Side-chain replacements in a minibinder against a PaaX family transcriptional regulator

Target, a PaaX family transcriptional regulator from Sulfolobus islandicus (possibly a single domain of the protein): MSKPLGEPKGLVEKCWNLSEVEQAYRAFLEKWNGVLEKVSSLKSNEAFVTRILLVHEYRKFLNIDSDLPEDLLPPNWIGYTAYDLFMKLREELTPKANEFFYKVYEP

Starting binder, 82 residues: QLDPEEEFEDFLDDLLENDPDSKLAKEYKKLFSKLSPSQKKRARRVGSRLYSEYRKIAGEGYFEPDDLFEYFLIALRLIKRQ

Here is the predicted structure of the unmutated complex.
Amino acid sequence: MSKPLGEPKGLVEKCWNLSEVEQAYRAFLEKWNGVLEKVSSLKSNEAFVTRILLVHEYRKFLNIDSDLPEDLLPPNWIGYTAYDLFMKLREELTPKANEFFYKVYEP
Amino acid sequence: QLDPEEEFEDFLDDLLENDPDSKLAKEYKKLFSKLSPSQKKRARRVGSRLYSEYRKIAGEGYFEPDDLFEYFLIALRLIKRQ
Repeated sequence: MSKPLGEPKGLVEKCWNLSEVEQAYRAFLEKWNGVLEKVSSLKSNEAFVTRILLVHEYRKFLNIDSDLPEDLLPPNWIGYTAYDLFMKLREELTPKANEFFYKVYEP
Repeated sequence: QLDPEEEFEDFLDDLLENDPDSKLAKEYKKLFSKLSPSQKKRARRVGSRLYSEYRKIAGEGYFEPDDLFEYFLIALRLIKRQ
């Protein structure tokens, strides 16, 4: 059972251009897959900064995805792939980023 | 040409001026006001180090200061516990 949507103009403004969203995700994947290949060689300070940038860039998609109609997403929606990459990068970056943070925190 | 501590202080001042009533700004003021002079000195060192490394690596493209500021708040919480 679907909820009523707004007036036609409001519906148009909320209509998602899935092609543009897919392209934004593709750009994210291209950049961050390249970073994933280099994570093991990052110094702790680099991992700290890289983790901040990763979270910042991924956060932009959270608002977009919350507005997307799940029923209209294609199978294997590219956003799922981006989420998996984000989670893997965050997992791999976090230990080195924490190492740097505590190095700075300690006297 | 500023030293790292001066750059961090300018960053912090700008952030607090732009959104003085944010959740982050309020927590900072609460935590920092409770620190001793030596704790404040340690907090400044930690903040300037975090900021300097971020600026060195991220370059001109940084647009989300809140993420760095949150790490600084974590440091303040840890310093306060000691």

The site consisted of two helical stretches of the target. One ran from N45 to K60 and offered hydrophobic F48, V49 and I52, flanked by polar residues such as N45, H56 and R59. The other carried F100, F101, V104 and Y105, just before the chain ended in a short loop. The starting binder faced this surface with its third and fourth helices and the loops next to them. All structures and changes in binding described here came from computation, not from measurement.

1. With R42M and R45Y, the binder was predicted to bind the target less tightly. Binder R42 had rested against target Y105 and hydrogen-bonded to its backbone, whereas methionine, which has no side-chain donor, made no lasting contact. Tyrosine at binder position 45 settled against target P107, which the arginine had only grazed. Farther away, the salt bridge from binder D67 to target R59 disappeared. The new contact probably could not offset the lost polar bonds, and both replacements were dropped.

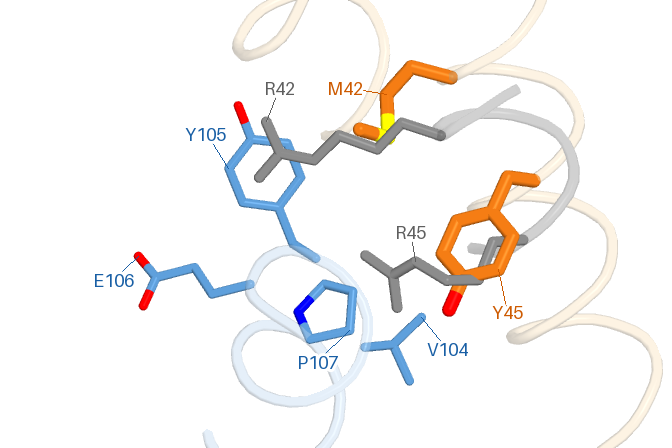
R42M and R45Y beside target V104, Y105, E106 and P107, with old side chains in gray, new ones in orange and target residues in blue. These views use one predicted model apiece and draw its polar contacts as dashes; the text counts only contacts that most of the models share.

2. The next replacements were V46A and Y54R. Predicted affinity for the target worsened sharply, and the binder could not be placed with confidence. Binder V46 had touched target V104 and Y105, while binder Y54 had covered target V49 and I52. Alanine removed nonpolar surface from one patch and arginine brought a charge to the other. Either could have been responsible, and neither was kept.

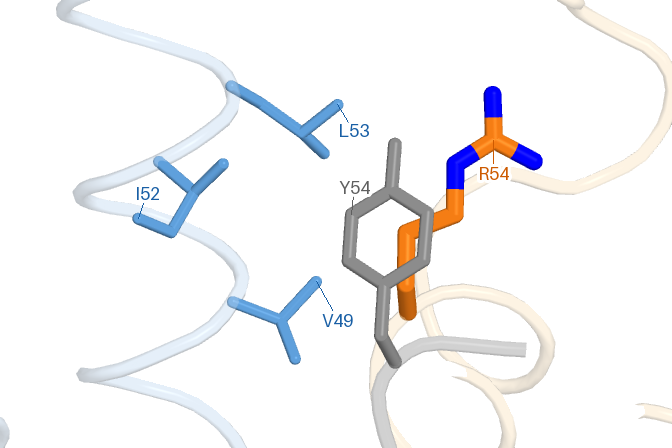
Y54R with target V49, I52 and L53.

3. Once the binder acquired Y71N and I79W, the modelled complex was less stable. Binder Y71 had spanned both target helices, touching F48, I52 and F101 and hydrogen-bonding to R51. The shorter asparagine reached only F48 and I52. Tryptophan at binder position 79 met target Y105 much as isoleucine had, while binder R42 no longer lay against that residue. The loss of the ring that bridged the helices was a plausible cause, though it was not tested alone. The starting sequence was retained.

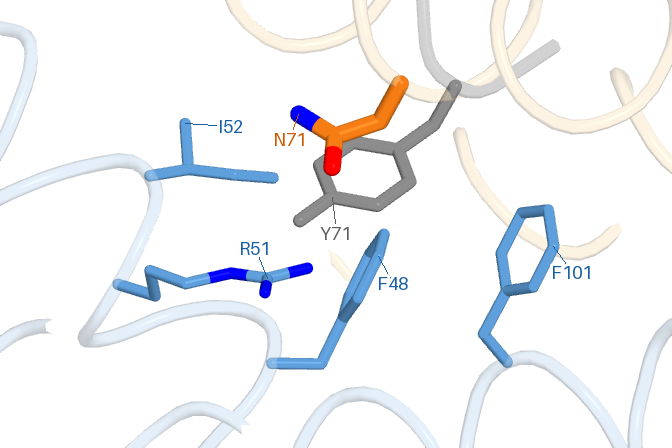
Y71N with target F48, R51, I52 and F101.

4. When E53K and L78Q were made, the binder was expected to bind far worse, and no reliable arrangement of the complex emerged. Binder E53 had hydrogen-bonded to target N45 and leaned on F100. Binder L78 had lain against target F101 and Y105, with a backbone hydrogen bond to the latter. The pair reversed a charge at one end of the interface and put a polar amide between aromatic rings at the other, so there were two likely sources of harm. It was discarded.

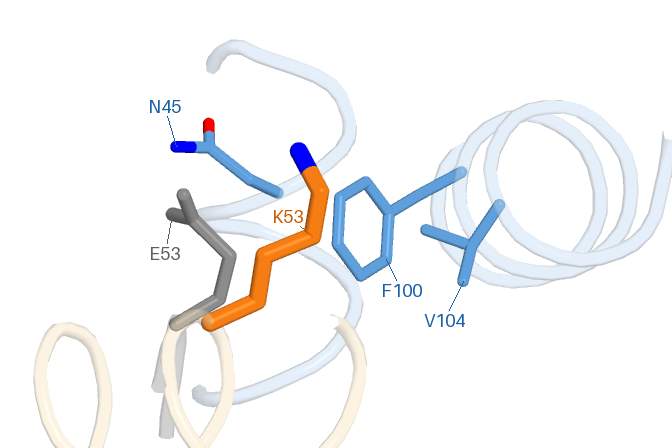
E53K, laid onto the earlier design's pose, with target N45, F100 and V104.

5. With R42Q and L78V, binding appeared weaker in the prediction. Glutamine at binder position 42 only brushed target Y105. Valine at 78 still touched Y105 but lost target F101 and the backbone hydrogen bond, and binder Q82 also lost its bond to Y105. Binder R49 gained hydrogen bonds to the backbone of target V104 and E106, but these apparently did not make up for the looser hold around Y105. The replacements were not adopted.

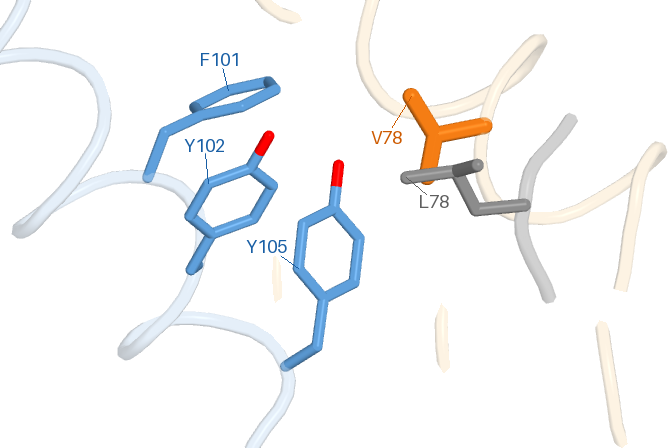
L78V with target F101, Y102 and Y105.

6. This step introduced R42Y and I79N. Computed affinity worsened. Tyrosine reproduced both contacts of binder R42 with target Y105, including the backbone hydrogen bond. Asparagine at binder position 79, however, scarcely reached the residue that isoleucine had rested on, and the bond from binder Q82 to Y105 was lost. The contacts pointed more toward position 79, where a polar group had replaced a hydrophobic one. The starting binder remained the best design so far.

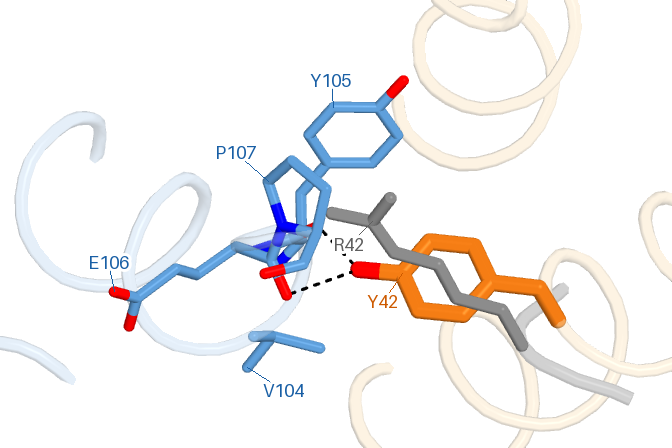
R42Y with target V104, Y105, E106 and P107.

7. After the binder acquired V46I and R49K, the complex was predicted to be more stable. The partners did not change: binder I46 touched target V104 and Y105, and binder K49 touched V104. Isoleucine is one methylene larger than valine and may have filled this nonpolar patch more closely, while lysine preserved the positive charge and aliphatic stem of arginine. The contacts did not show which mattered more. Both were carried forward in the new best design so far.

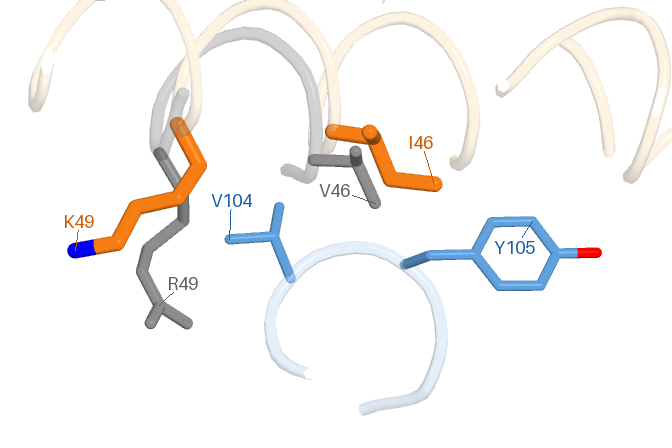
V46I and R49K with target V104 and Y105.

8. When D66W and L78F were made, modelled binding was far worse. Phenylalanine at binder position 78 kept every contact that leucine made in the best design so far, with target F101, Y102 and Y105. Tryptophan at 66 found no stable partner, where aspartate had at least grazed target R59. Nearby, binder F63, D67 and L68 lost target H56, V55 and I52, respectively, although binder A58 and E64 picked up target L53 and H56. The added bulk may have disturbed the seating of the fourth helix, but the contacts only partly explained so large a decline. Neither replacement was kept.

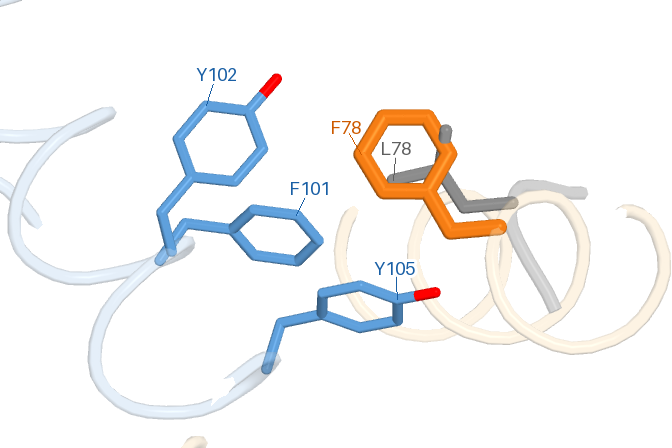
L78F with target F101, Y102 and Y105.

9. With I46Y and K49V, the binder was predicted to bind much less tightly, and its position on the target became uncertain. Both binder residues had touched target V104, and I46 had also touched Y105. Tyrosine may have been too large for a place that accommodated valine and isoleucine. Valine at binder position 49 also lacked the reach and charge of lysine. The design from step 7 stood.

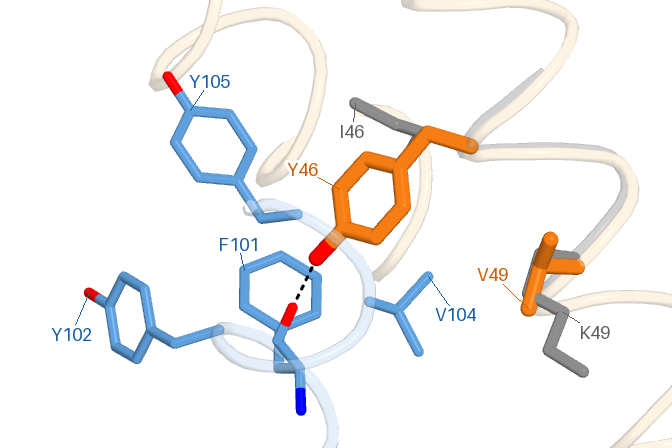
I46Y and K49V with target F101, Y102, V104 and Y105.

10. The replacements here were D66Y and A75I. Predicted affinity fell. Like tryptophan before it, tyrosine at binder position 66 failed to engage the target. Isoleucine at 75 touched target F101, as alanine had. Binder L50 and I79 gained contacts with target F100 and Y105, while binder L78 lost Y102. These exchanges gave no clear explanation, although a larger residue at 75 could have crowded F101. The pair was set aside.

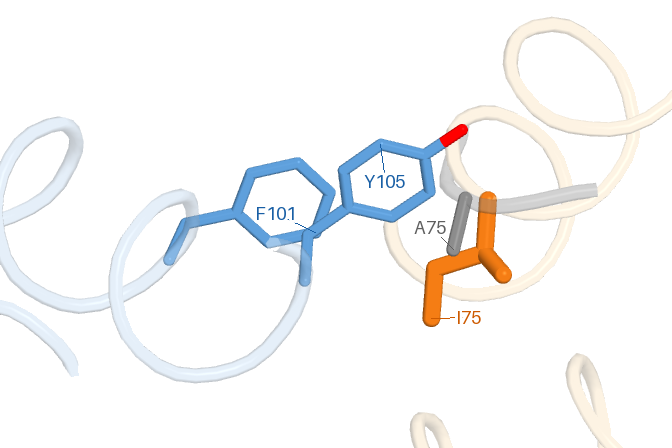
A75I with target F101 and Y105.

11. Once the binder acquired Y54V and F63H, the computed complex was about as stable as before. Valine at binder position 54 made only glancing contact with target F48, V49 and I52, and histidine at 63 gave up the contacts of phenylalanine with target L53 and H56. Binder L68 lost target I52, but binder L50, A58 and D66 gained target F100, L53 and R59, respectively, perhaps in compensation. Neither aromatic residue seemed indispensable, yet with no gain the best design so far was unchanged.

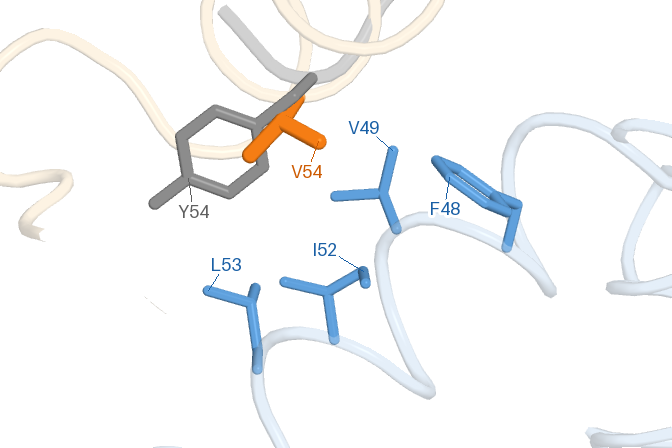
Y54V with target F48, V49, I52 and L53.

12. When R42Y and L50G were made, the binder was expected to bind far worse, and no dependable pose was found. Binder L50 had sat among target F48, F101 and V104, at the hydrophobic center of the site. Glycine would leave that space empty and also tends to destabilize a helix. Because tyrosine at 42 had kept its contacts with target Y105 in step 6, L50G was the likelier cause, though it was not isolated. Both were dropped.

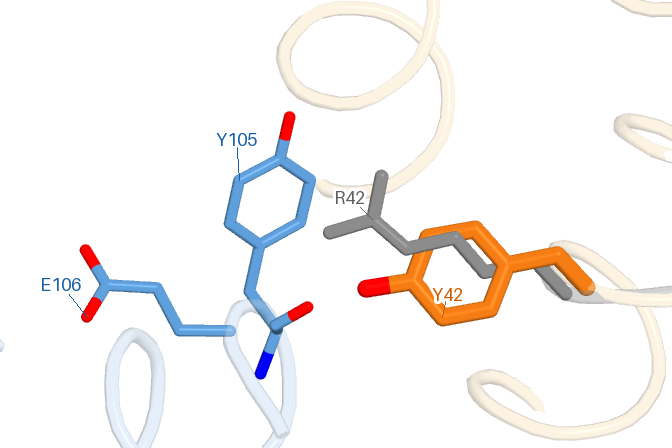
R42Y, laid onto the earlier design's pose, with target Y105 and E106.

13. With L50F and I74R, the binder appeared in the model to bind more tightly. Phenylalanine at binder position 50 met the same target residues as leucine, F48, F101 and V104, and its ring probably filled more of the space between them. Arginine at 74 kept the contact with target F101 and added a hydrogen bond to N98, as suits a side chain with a nonpolar stem and a polar tip. Binder A58 also gained target L53. The two replacements entered the best design so far together.

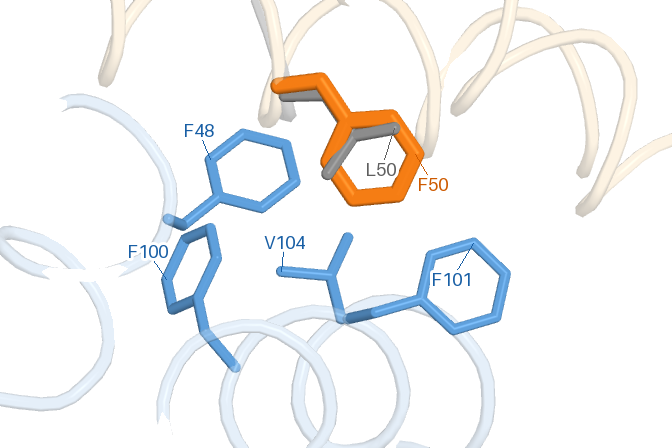
L50F with target F48, F100, F101 and V104.

14. This step brought in R42K and E53D. Predicted affinity was essentially maintained. Aspartate at binder position 53 preserved the hydrogen bond to target N45 and the contact with F100. Lysine at 42 stayed against target Y105 but lost the bond to its backbone. In possible compensation, binder R45 bonded to the backbone of target V104 and touched P107, and binder K49 reached F100. These charge-preserving replacements were tolerated but not carried forward.

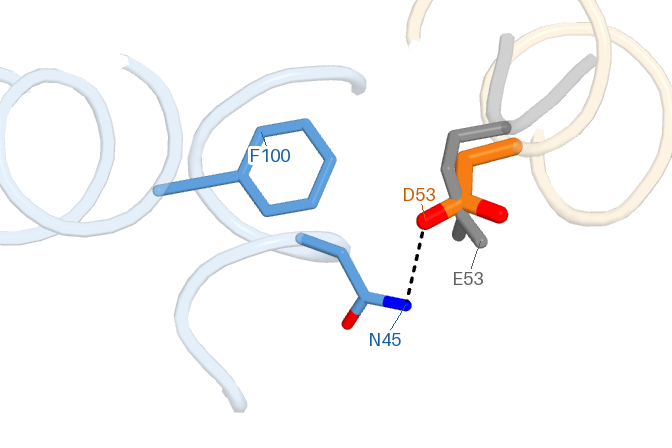
E53D with target N45 and F100.

15. After the binder acquired E53K and I57G, the modelled complex was far less stable, and the binder shifted on the target. Lysine at binder position 53 still touched target F100 but made no hydrogen bond to N45. Binder I57 had covered target N45, E46 and V49, whereas glycine hardly reached V49, and binder A58 lost target L53. Both variants containing E53K had fared very badly, which suggested a preference for an acidic residue there, but each also carried a second drastic replacement. The design from step 13 was retained.

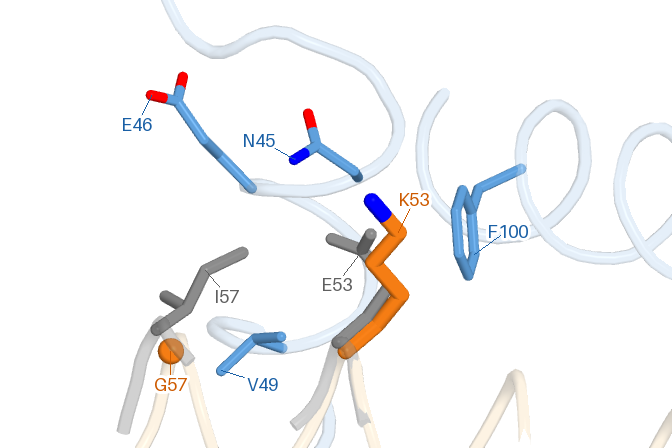
E53K and I57G with target N45, E46, V49 and F100.

16. When L68W and Q82V were made, predicted binding was worse. Despite its size, tryptophan at binder position 68 touched only target I52, where leucine had also reached F48. Valine at 82 could not reproduce the hydrogen bond from glutamine to target Y105. Binder F63 and D67 lost target H56 and V55, and new contacts from the third helix to target F100 and V104 seemingly did not compensate. Neither replacement was kept.

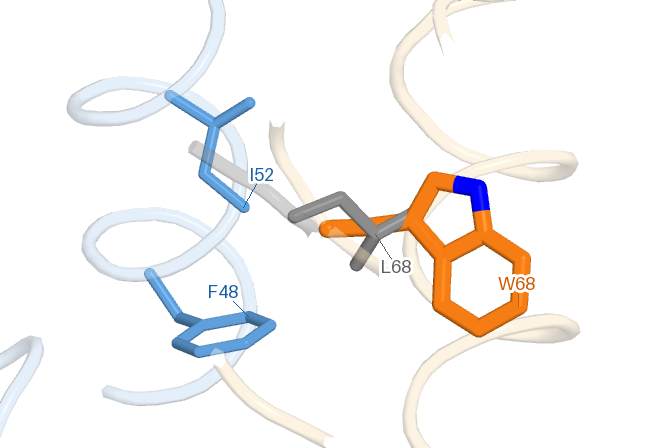
L68W with target F48 and I52.

17. With D66E and D67P, the binder was predicted to bind more tightly. Binder D66 had by now formed a salt bridge with target R59, and glutamate preserved it. Proline at 67 gave up a second salt bridge to R59 but kept target I52 and V55 and added H56. Proline is often well accommodated in the first turn of a helix, and here it may have steadied the neighboring loop. In that loop, binder Y62 came to lie against target L53 and H56 and hydrogen-bonded to E57, while binder F63 left H56. Both replacements joined the best design so far.

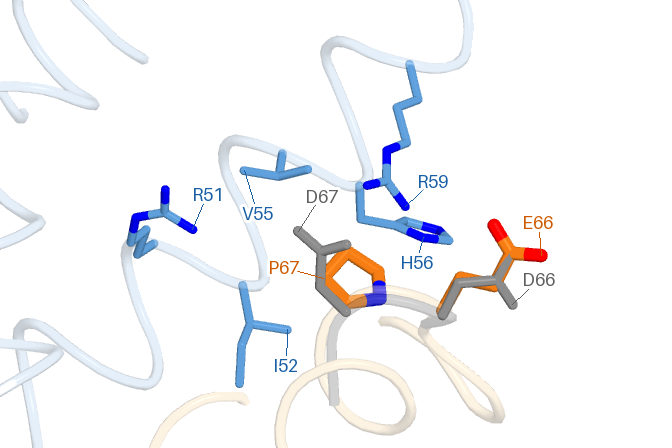
D67P and D66E with target R51, I52, V55, H56 and R59.

18. The next replacements were Y62N and E66D. Computed affinity stayed about the same. Asparagine at binder position 62 lost the contacts of tyrosine with target L53, H56 and E57, and aspartate at 66 only skimmed target R59. The contacts did not explain why these losses cost so little. The outcome did suggest that the gain in step 17 owed more to the proline than to these peripheral interactions. Y62 and E66 were retained.

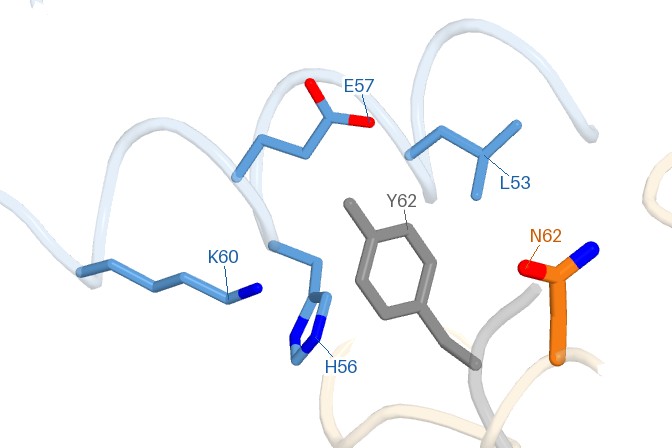
Y62N with target L53, H56, E57 and K60.

19. When the binder acquired R42K and E53D, this time on the design from step 17, the predicted complex was about as stable as before. Binder D53 again held target N45 and F100, and binder K42 touched target Y105 without bonding to its backbone. Binder R45 bonded to the backbone of target V104, while binder K49 and F50 reached target F100. The pair was thus neutral in two backgrounds, and it was not adopted.

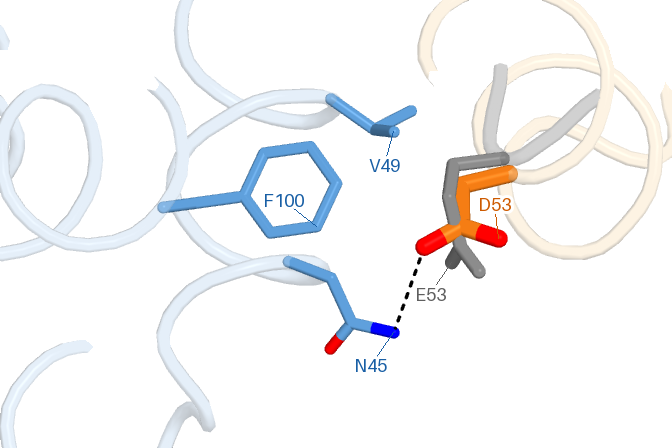
E53D with target N45, V49 and F100.

The best design overall was that of step 17, which combined V46I, R49K, L50F, D66E, D67P and I74R. It was predicted to bind far better than the starting binder, and its interface was modelled with confidence.

Final binder: QLDPEEEFEDFLDDLLENDPDSKLAKEYKKLFSKLSPSQKKRARRIGSKFYSEYRKIAGEGYFEPEPLFEYFLRALRLIKRQ

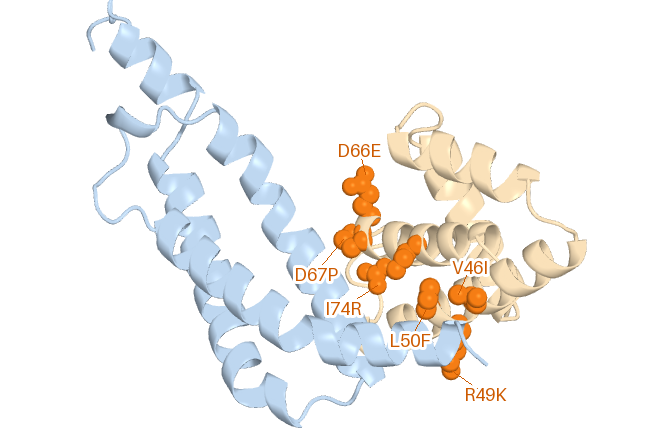
The whole final complex, with the target in pale blue, the binder in pale orange and the side chains that differ from the start as orange spheres.

Because replacements always came in pairs, the preferences of individual positions remained inferences. At the center, the predictions favored well-fitted hydrophobic side chains against target F48, I52, F101, V104 and Y105: phenylalanine at binder position 50, tyrosine at 71, isoleucine at 46 and 79, leucine at 68 and 78, and a small alanine at 75. Binder I57 extended this cover to target V49, and proline suited position 67, against target I52, V55 and H56.

Around that center, the predictions favored polar partners: an acidic residue at binder position 53 for target N45, arginine at 74 for target N98, arginine or lysine at 42 and glutamine at 82 for target Y105, lysine at 49 beside target V104, and an acidic residue at 66 near target R59. Binder positions 54, 62 and 63 were more forgiving. The predictions disfavored designs with glycine at 50 or 57, lysine at 53, or short polar residues at 71, 78 or 79. Added bulk was no general remedy, since variants with new aromatic rings at 46, 66, 68, 78 or 79 were all predicted to bind less well.